Reshaping a minibinder against phosphopantetheine adenylyltransferase

The surface this minibinder covers on bacterial phosphopantetheine adenylyltransferase, an enzyme of coenzyme A synthesis, combines a helix bearing aromatic, aliphatic and acidic side chains with neighboring strands and loops rich in polar groups. The binder has 92 residues. None of the designs here has been made or assayed, so every structure and every effect on binding is a prediction.

Target sequence: MKTKAIYPGSFDPITFGHLDLLKRSRKLFDDLTIAVVVNPHKKALFTIDERVKMIKQATKGYGDIKVDKFDGLLVSYAKKVKANVIIRGLRAIADFEYEFQMALVNRSLNNQLDMVYMMPSVEYTYLSSSIVREVSSLGGDVSKFVPPFIVDRLKEKLKNA

Starting binder: DYDEDIEIVIKFVEEVVDKNNKGFTWLDESDKKEIRKLLKKLKKAHKSGDKKKIKKYKYKIYEVMEEAVKKKYGDDAADYFDDTAPNYMIIN

Here is the predicted structure of the unmutated complex.
Amino acid sequence: MKTKAIYPGSFDPITFGHLDLLKRSRKLFDDLTIAVVVNPHKKALFTIDERVKMIKQATKGYGDIKVDKFDGLLVSYAKKVKANVIIRGLRAIADFEYEFQMALVNRSLNNQLDMVYMMPSVEYTYLSSSIVREVSSLGGDVSKFVPPFIVDRLKEKLKNA
Amino acid sequence: DYDEDIEIVIKFVEEVVDKNNKGFTWLDESDKKEIRKLLKKLKKAHKSGDKKKIKKYKYKIYEVMEEAVKKKYGDDAADYFDDTAPNYMIIN
Repeated sequence: MKTKAIYPGSFDPITFGHLDLLKRSRKLFDDLTIAVVVNPHKKALFTIDERVKMIKQATKGYGDIKVDKFDGLLVSYAKKVKANVIIRGLRAIADFEYEFQMALVNRSLNNQLDMVYMMPSVEYTYLSSSIVREVSSLGGDVSKFVPPFIVDRLKEKLKNA
Repeated sequence: DYDEDIEIVIKFVEEVVDKNNKGFTWLDESDKKEIRKLLKKLKKAHKSGDKKKIKKYKYKIYEVMEEAVKKKYGDDAADYFDDTAPNYMIIN
């Protein structure tokens, strides 16, 4: 029986932290979908279609990874696509403290879906899309945090903002 | 479906603010009281099928929780919360 895993996130944009986790997840799960979340209450830098396109480009060579988008409740999306596992990255202990409590309640309400938390590589422990966007908006160099084509996309997007 | 998803969200929020739940220490009692008030309004909106009010009260509950994370753990944690909150609460 094949375990189907989804890796949800905003990916605005996808970073080396996400890519590292995806590469390690491919070793654990043959059926892996990256699920870009539509959050109508948050203003994204990139449109959802732009984010999907960048993810597909950044994951070239990672094998057969599916890229999808969804809106609404994650547990309902997971049921629709018959996923068994949700993969999350840990970033910091403080982030996990409230996330752990949220996940416990969610599991009590939906016991068919497991959450798997992956530890970050040391160099990406505090890397987030929001830090990448912030540093880029200030004219800083983000080449250590995202692939070169995404550096270009950030410059292009923020130049016109 | 949407109605089923709203019921899941309501059950989730009920557990978060349950007086017997000793977790969620990052929500103080003032936060939990406000969420309980909003939850009552959300349940009423759901029963009447008022989609505009359902969207309004879902978002207000989310805002209380996000501000509580920000207050206790800072801006970076609130950004992480914004990326993960759709896992539990936000639907359209």

In the starting model, the binder's first helix lies against target L73, M102, V105 and L109, while its third helix reaches target H41, Y98 and M102. Its fourth helix spans the region from target Y98 and E99 to S10 and N39. Each variant is built on the parent sequence, meaning the best design so far, and is compared with it. Replacements are always in the binder and carry forward only when the variant beats its parent.

The first variant combines D5L and F12W. Binder D5 touches target L73 and hydrogen bonds to S76, while F12 rests on target M102, V105 and L109. The pair is predicted to impair binding severely. No reliable bound arrangement emerges, so a lost hydrogen bond and an oversized ring are only possible explanations.

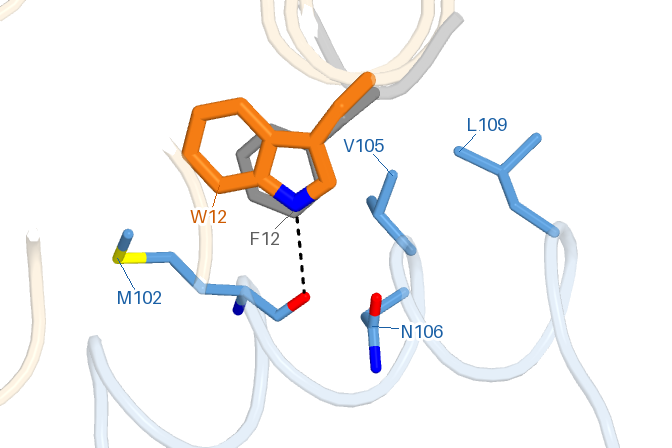
F12W beside target M102, V105, N106 and L109, with the old side chain gray, the new one orange and target residues blue. Only one of the repeated predictions is pictured each time, with dashes for its possible hydrogen bonds; the text goes by what most predictions agree on, which may be fewer bonds.

Next come K11P and A77I. The lysine lies against target L109, and the alanine's backbone hydrogen bonds to target Y98. This variant is a far poorer predicted binder and cannot be placed with confidence. Proline may disrupt the first helix, and a branched isoleucine may not fit where alanine does.

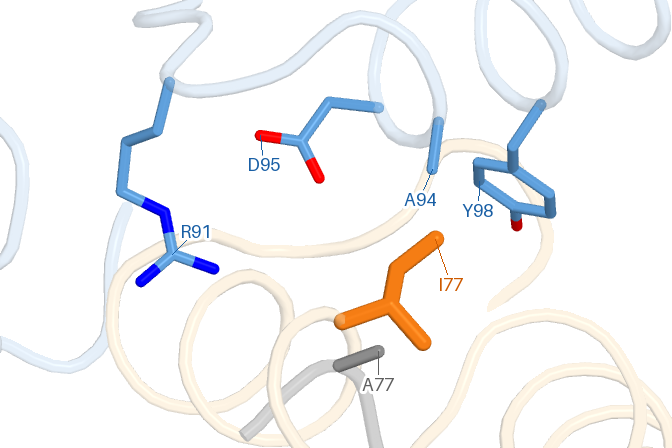
A77I with target R91, A94, D95 and Y98.

D5W, V69Y, D76N and F81Y arrive together. In the parent sequence, D5 contacts target L73 and S76, V69 and F81 both meet target Y98, and the backbone of D76 bonds to target R91. The combination is predicted to be very harmful. Its binding geometry is uncertain, though enlarging two side chains around the same target tyrosine could cause crowding.

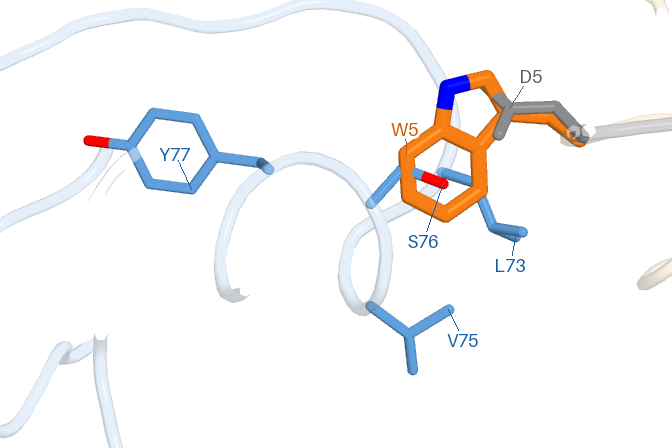
D5W overlaid on the parent's pose, near target L73, V75, S76 and Y77.

V69L alters a contact with target Y98, and its partner Y88H replaces a tyrosine that hydrogen bonds to target E99 and nestles against M102, A103 and N106. The variant is inferior by the score. L69 still reaches target Y98, but H88 finds no lasting partner and the binder shifts, losing backbone hydrogen bonds to target R91 and Y98. Histidine probably cannot fill the tyrosine's space.

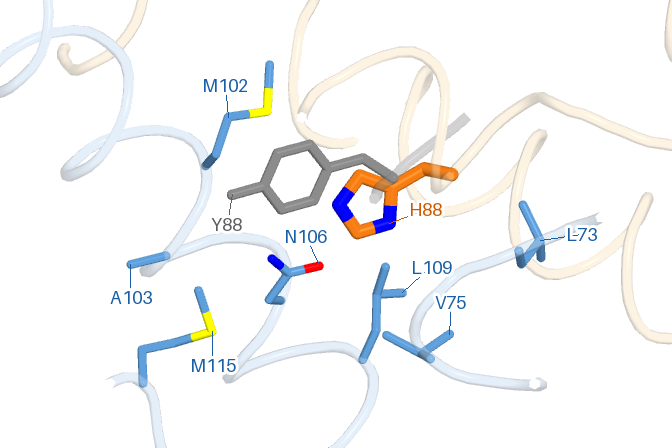
Y88H among target L73, M102, A103, N106 and M115.

Another variant carries A77S, D83E, N87Q and I90Q, in the fourth helix and the loop after it. Beforehand, A77 bonds through its backbone to target Y98, D83 engages target S10 and K42, N87 touches target L74, and I90 leans on target P40 and H41. These replacements are predicted to improve binding, and all four enter the parent sequence.

S77 adds a hydrogen bond to target D95. E83 gives up the salt bridge with target K42 but bonds to both the backbone and side chain of S10. Q87 reaches target P8 and V37, bonds to R88 and pairs backbone to backbone with L74, while Q90 touches target P40 and G72. Binder Y88 also gains a bond to target R88. Slightly longer polar side chains seem to reach more partners here, though no single replacement can take the credit.

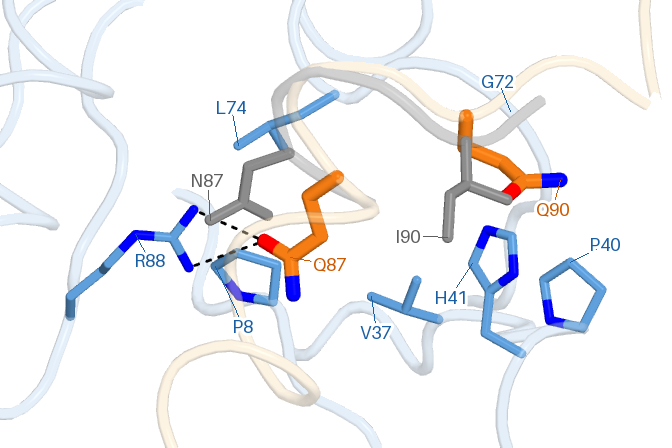
N87Q and I90Q with target P8, V37, P40, H41, G72, L74 and R88.

I8D and S77R change an isoleucine resting on target L73 and the serine now bonded to target D95. They are predicted to diminish binding sharply. The model offers no dependable complex, but a carboxylate is a poor neighbor for leucine, and arginine may be too large for the serine's site.

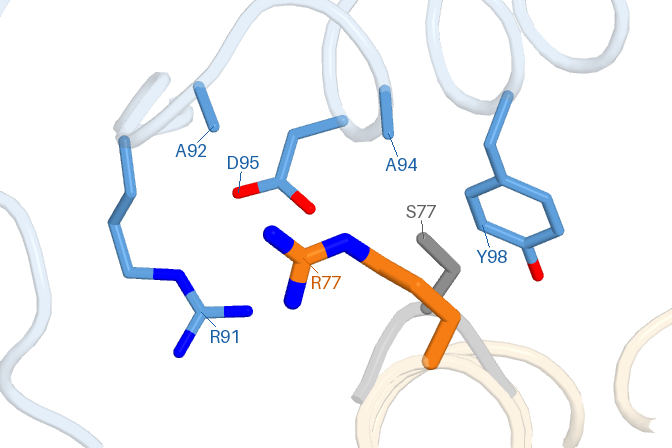
S77R near target R91, A94, D95 and Y98.

K58Q and Y59N sit side by side in the third helix, where the lysine hydrogen bonds to target H41 and the tyrosine presses against it. The result is a far better predicted binder and becomes the parent sequence. Q58 makes no persistent contact and N59 only grazes the histidine. Instead, binder Q90 trades its contact with target G72 for a hydrogen bond to H41, and binder P86 settles against target P40. Trimming the third helix may let this target loop fit the end of the binder better, although the contacts alone do not explain so large a gain.

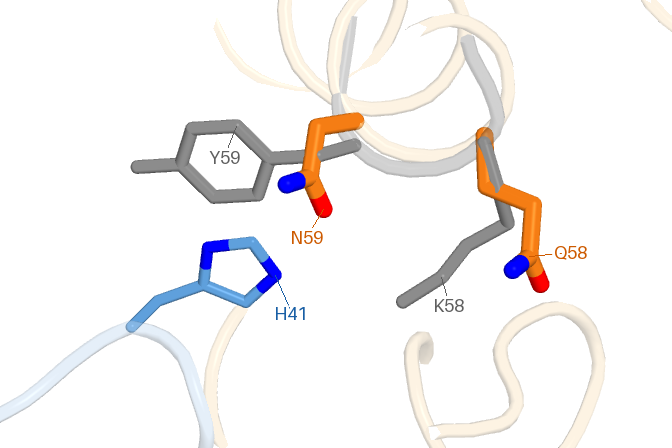
K58Q and Y59N beside target H41.

F81V, Q87W, Y88K and M89F all fall in the fourth helix. F81 covers target Y98 and M102, Q87 bonds to target L74 and R88, Y88 bonds to target R88 and E99, and M89 brushes target L73 and M102. By the score, this variant is greatly inferior. The binder moves, placing V81 on target Y98, W87 on target M102, K88 on target N39 and F89 on target L73. Dismantling the hydrogen bonds around target R88 is a plausible cause.

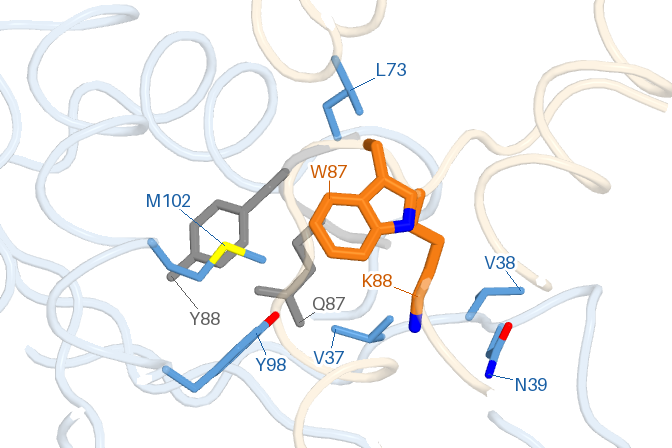
Y88K and Q87W near target N39, L73 and M102, with the parent binder overlaid on the variant's pose.

In the set G23L, N59D, D76S and S77G, the old glycine and asparagine only skim target Q101 and H41, respectively. The backbone of D76 bonds to target R91, and S77 bonds to target D95 and Y98. The set is predicted to be harmful. L23 gains contacts with target Q101 and L104, and D59 stays marginal, but the bonds to target R91 and D95 disappear. Those losses, perhaps with glycine loosening the helix, appear to outweigh the gain.

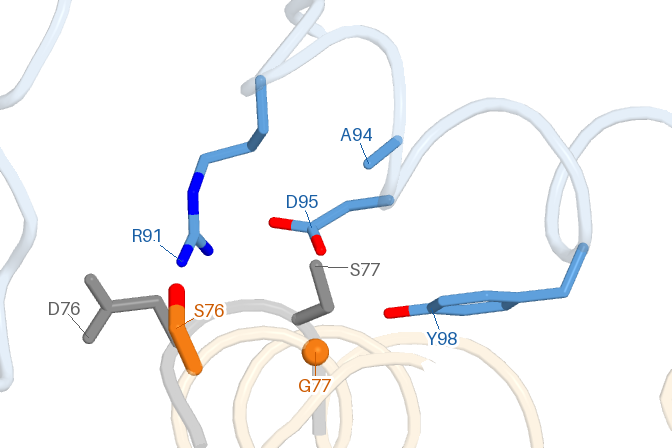
D76S and S77G with target R91, A94, D95 and Y98.

G23L and D76S are also tried with T84V and Q90L, which replace a threonine touching target R88 and the glutamine bonded to target H41. This gives a poorer predicted binder. L23 again reaches target Q101 and L104, and V84 keeps the threonine's contact, but S76 lets go of the target and L90 merely rests on the histidine. The missing hydrogen bonds to target R91 and H41 may be responsible.

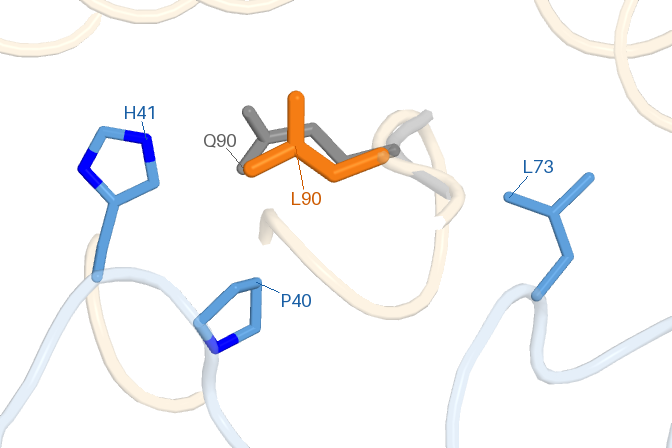
Q90L beside target P40, H41 and L73.

Y80F and E83L make two side chains nonpolar. Y80 lies among target R91, D95, Y98 and E99 and bonds to the backbone of G89, while E83 bonds to target S10 and N39. Together the replacements are predicted to impair binding greatly. F80 retains most of the ring's contacts but has no hydroxyl to offer target G89, and L83 hardly meets its neighbors. Shape alone seems insufficient at one or both sites.

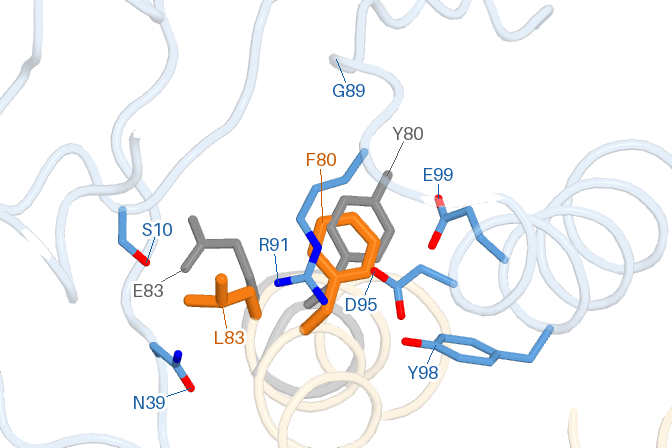
Y80F and E83L with target S10, N39, G89, R91, D95, Y98 and E99.

The same tyrosine changes in Y80V, paired with W26F at a loop residue that touches target Y98. This variant is inferior to the parent sequence by the score. F26 preserves the tryptophan's contact, whereas V80 reaches only target D95, and nearby hydrogen bonds to target R91 and S130 vanish. Valine is probably too short to hold this part of the fourth helix in place.

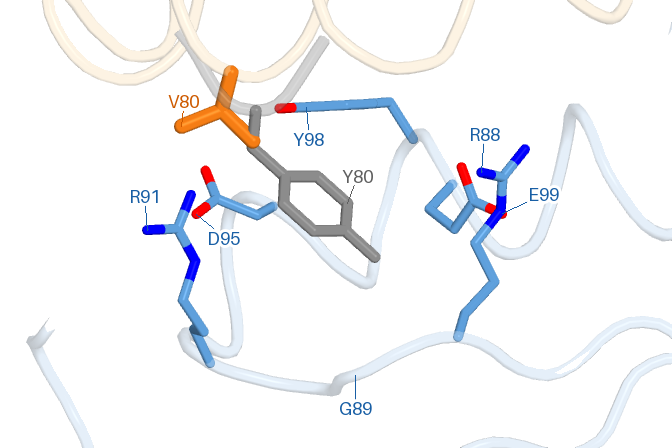
Y80V among target G89, R91, D95, Y98 and E99.

F24L, N59D, D82T and E83V form the next variant. F24 covers target Q101, M102 and V105, N59 and D82 lightly touch the target loop around H41, and E83 bonds to target S10 and N39. The replacements are predicted to diminish binding substantially. In a shifted complex, D59 bonds to target H41 and T82 remains peripheral, while L24 loses target M102. V83 lies against target P8, G9 and R88, but its side chain cannot form the glutamate's hydrogen bonds, which may account for part of the decline.

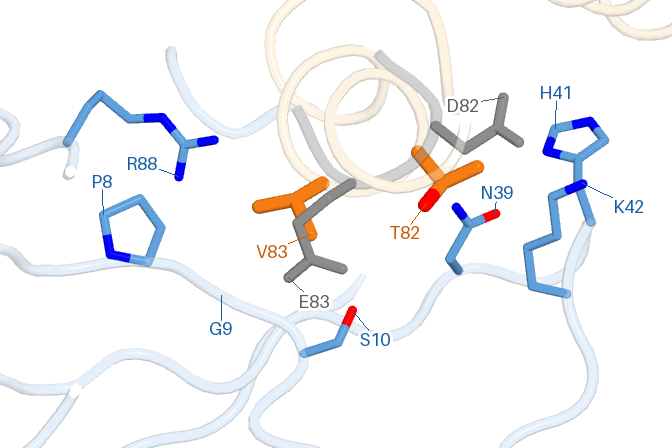
D82T and E83V near target P8, G9, S10, N39, K42 and R88.

I8M, F24H, D76E and Q87L are spread across the interface. I8 touches target L73 and V75, F24 sits on target Q101, M102 and V105, D76 bonds to target R91, and Q87 bonds to target L74 and R88. A much poorer predicted binder results. M8 exchanges target V75 for L109, H24 holds only target Q101, and E76 keeps the backbone bond. L87 fits against target P8, V37, L74 and R88 but makes no hydrogen bond to the arginine. Extra nonpolar contact there apparently cannot offset the combined losses.

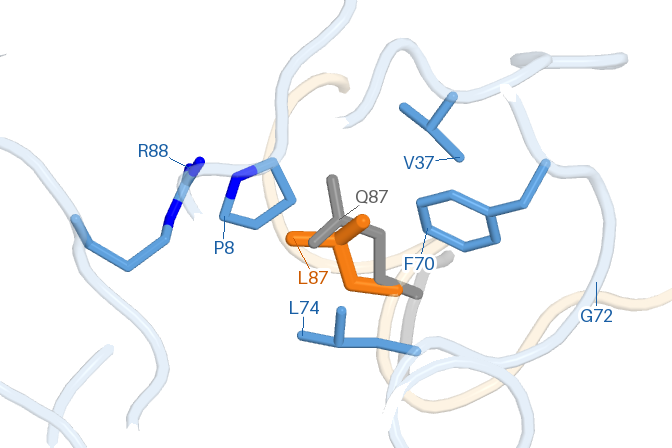
Q87L with target P8, V37, L74 and R88.

With K11M, F12Y, S77Y and P86I, the outgoing residues are a lysine skimming target L109, a phenylalanine on target M102, V105, N106 and L109, a serine bonded to target D95 and Y98, and a proline against target P40 and H41. The change is predicted to be highly harmful. M11 meets target L109 more fully and I86 adds target N39, yet Y12 retains only target M102 and V105, and Y77 loses the serine's bonds. As in earlier variants, positions 12 and 77 seem to have little room for added bulk.

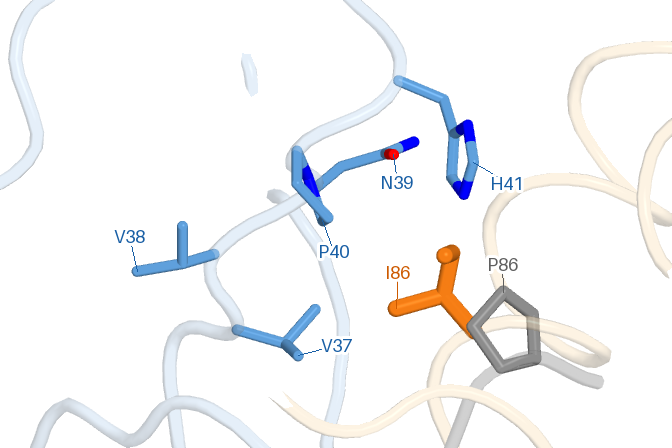
P86I beside target N39, P40 and H41.

N21Y, Y62N, D82Y and Y88G redistribute the binder's tyrosines. N21 grazes target Q101 and V105, Y62 rests on target H41, D82 brushes that same loop, and Y88 engages target R88, E99, M102 and N106. The variant is far inferior by the score. The binder repositions, with Y82 on target N39 and only glancing contacts from Y21, N62 and G88. The likeliest cause is the space left by removing the side chain at position 88.

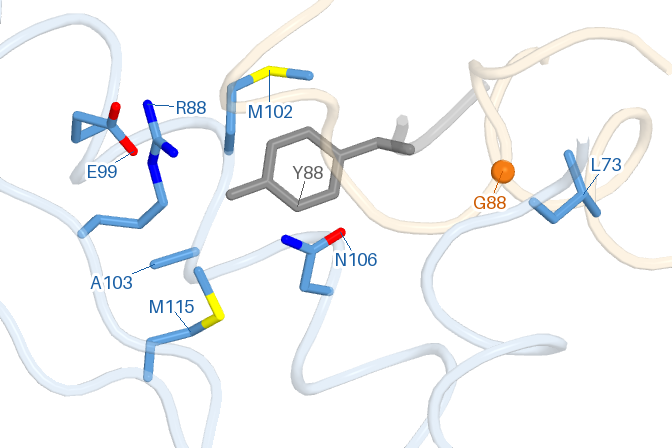
Y88G among target L73, R88, E99, M102 and N106.

Y80R and Y88K put positive charges in place of two tyrosines that flank target E99 and bond to target G89 and R88, respectively. They are predicted to impair binding markedly. R80 keeps the bond to target G89 and forms salt bridges with D95 and E99, but it also lies close to the target's positive R88 and R91. K88 ends up at target N39 as the binder shifts. Charge repulsion and the loss of aromatic packing probably cost more than the salt bridges return.

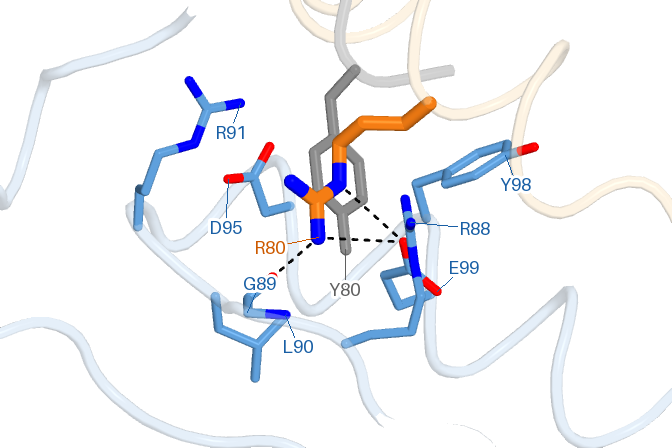
Y80R with target R88, G89, R91, D95, Y98 and E99.

The best design overall carries K58Q, Y59N, A77S, D83E, N87Q and I90Q. It is a far better predicted binder than the start, and its interface is modelled with confidence.

Final binder: DYDEDIEIVIKFVEEVVDKNNKGFTWLDESDKKEIRKLLKKLKKAHKSGDKKKIKKYQNKIYEVMEEAVKKKYGDDSADYFDETAPQYMQIN

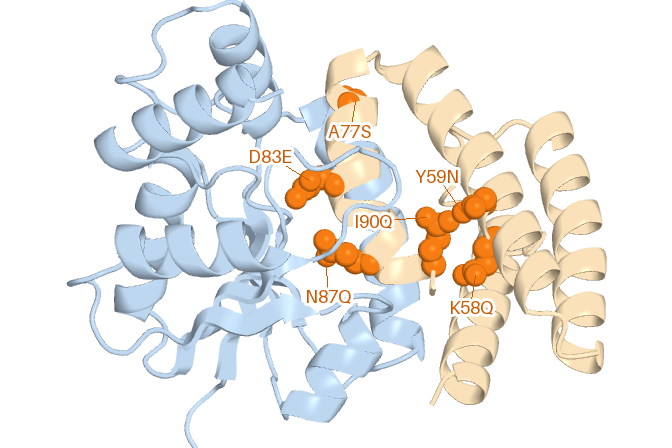
The final complex, with the target pale blue, the binder pale orange and side chains that differ from the start shown as orange spheres.

Against this target, the predictions favor a fourth helix with tyrosines at binder positions 80 and 88, where the rings lie along the target helix and the hydroxyls can reach target G89, R88 and E99. Around them they favor polar side chains of suitable length: serine at 77 for target D95, glutamate at 83 for target S10 and N39, and glutamines at 87 and 90 for target R88 and H41. The best model also keeps binder I8 on target L73 and V75, and binder F12, F24 and F81 around target M102, with smaller, neutral polar residues at 58 and 59.

The predictions disfavor variants that replace either key tyrosine, add bulk at 12 or 77, put charge at 8 or proline in the first helix, or exchange the hydrogen bonding side chains at 83, 87 and 90 for nonpolar ones. Because every variant changes several residues, these preferences are inferences, best supported at positions 77, 80, 83 and 88, where different replacements point the same way.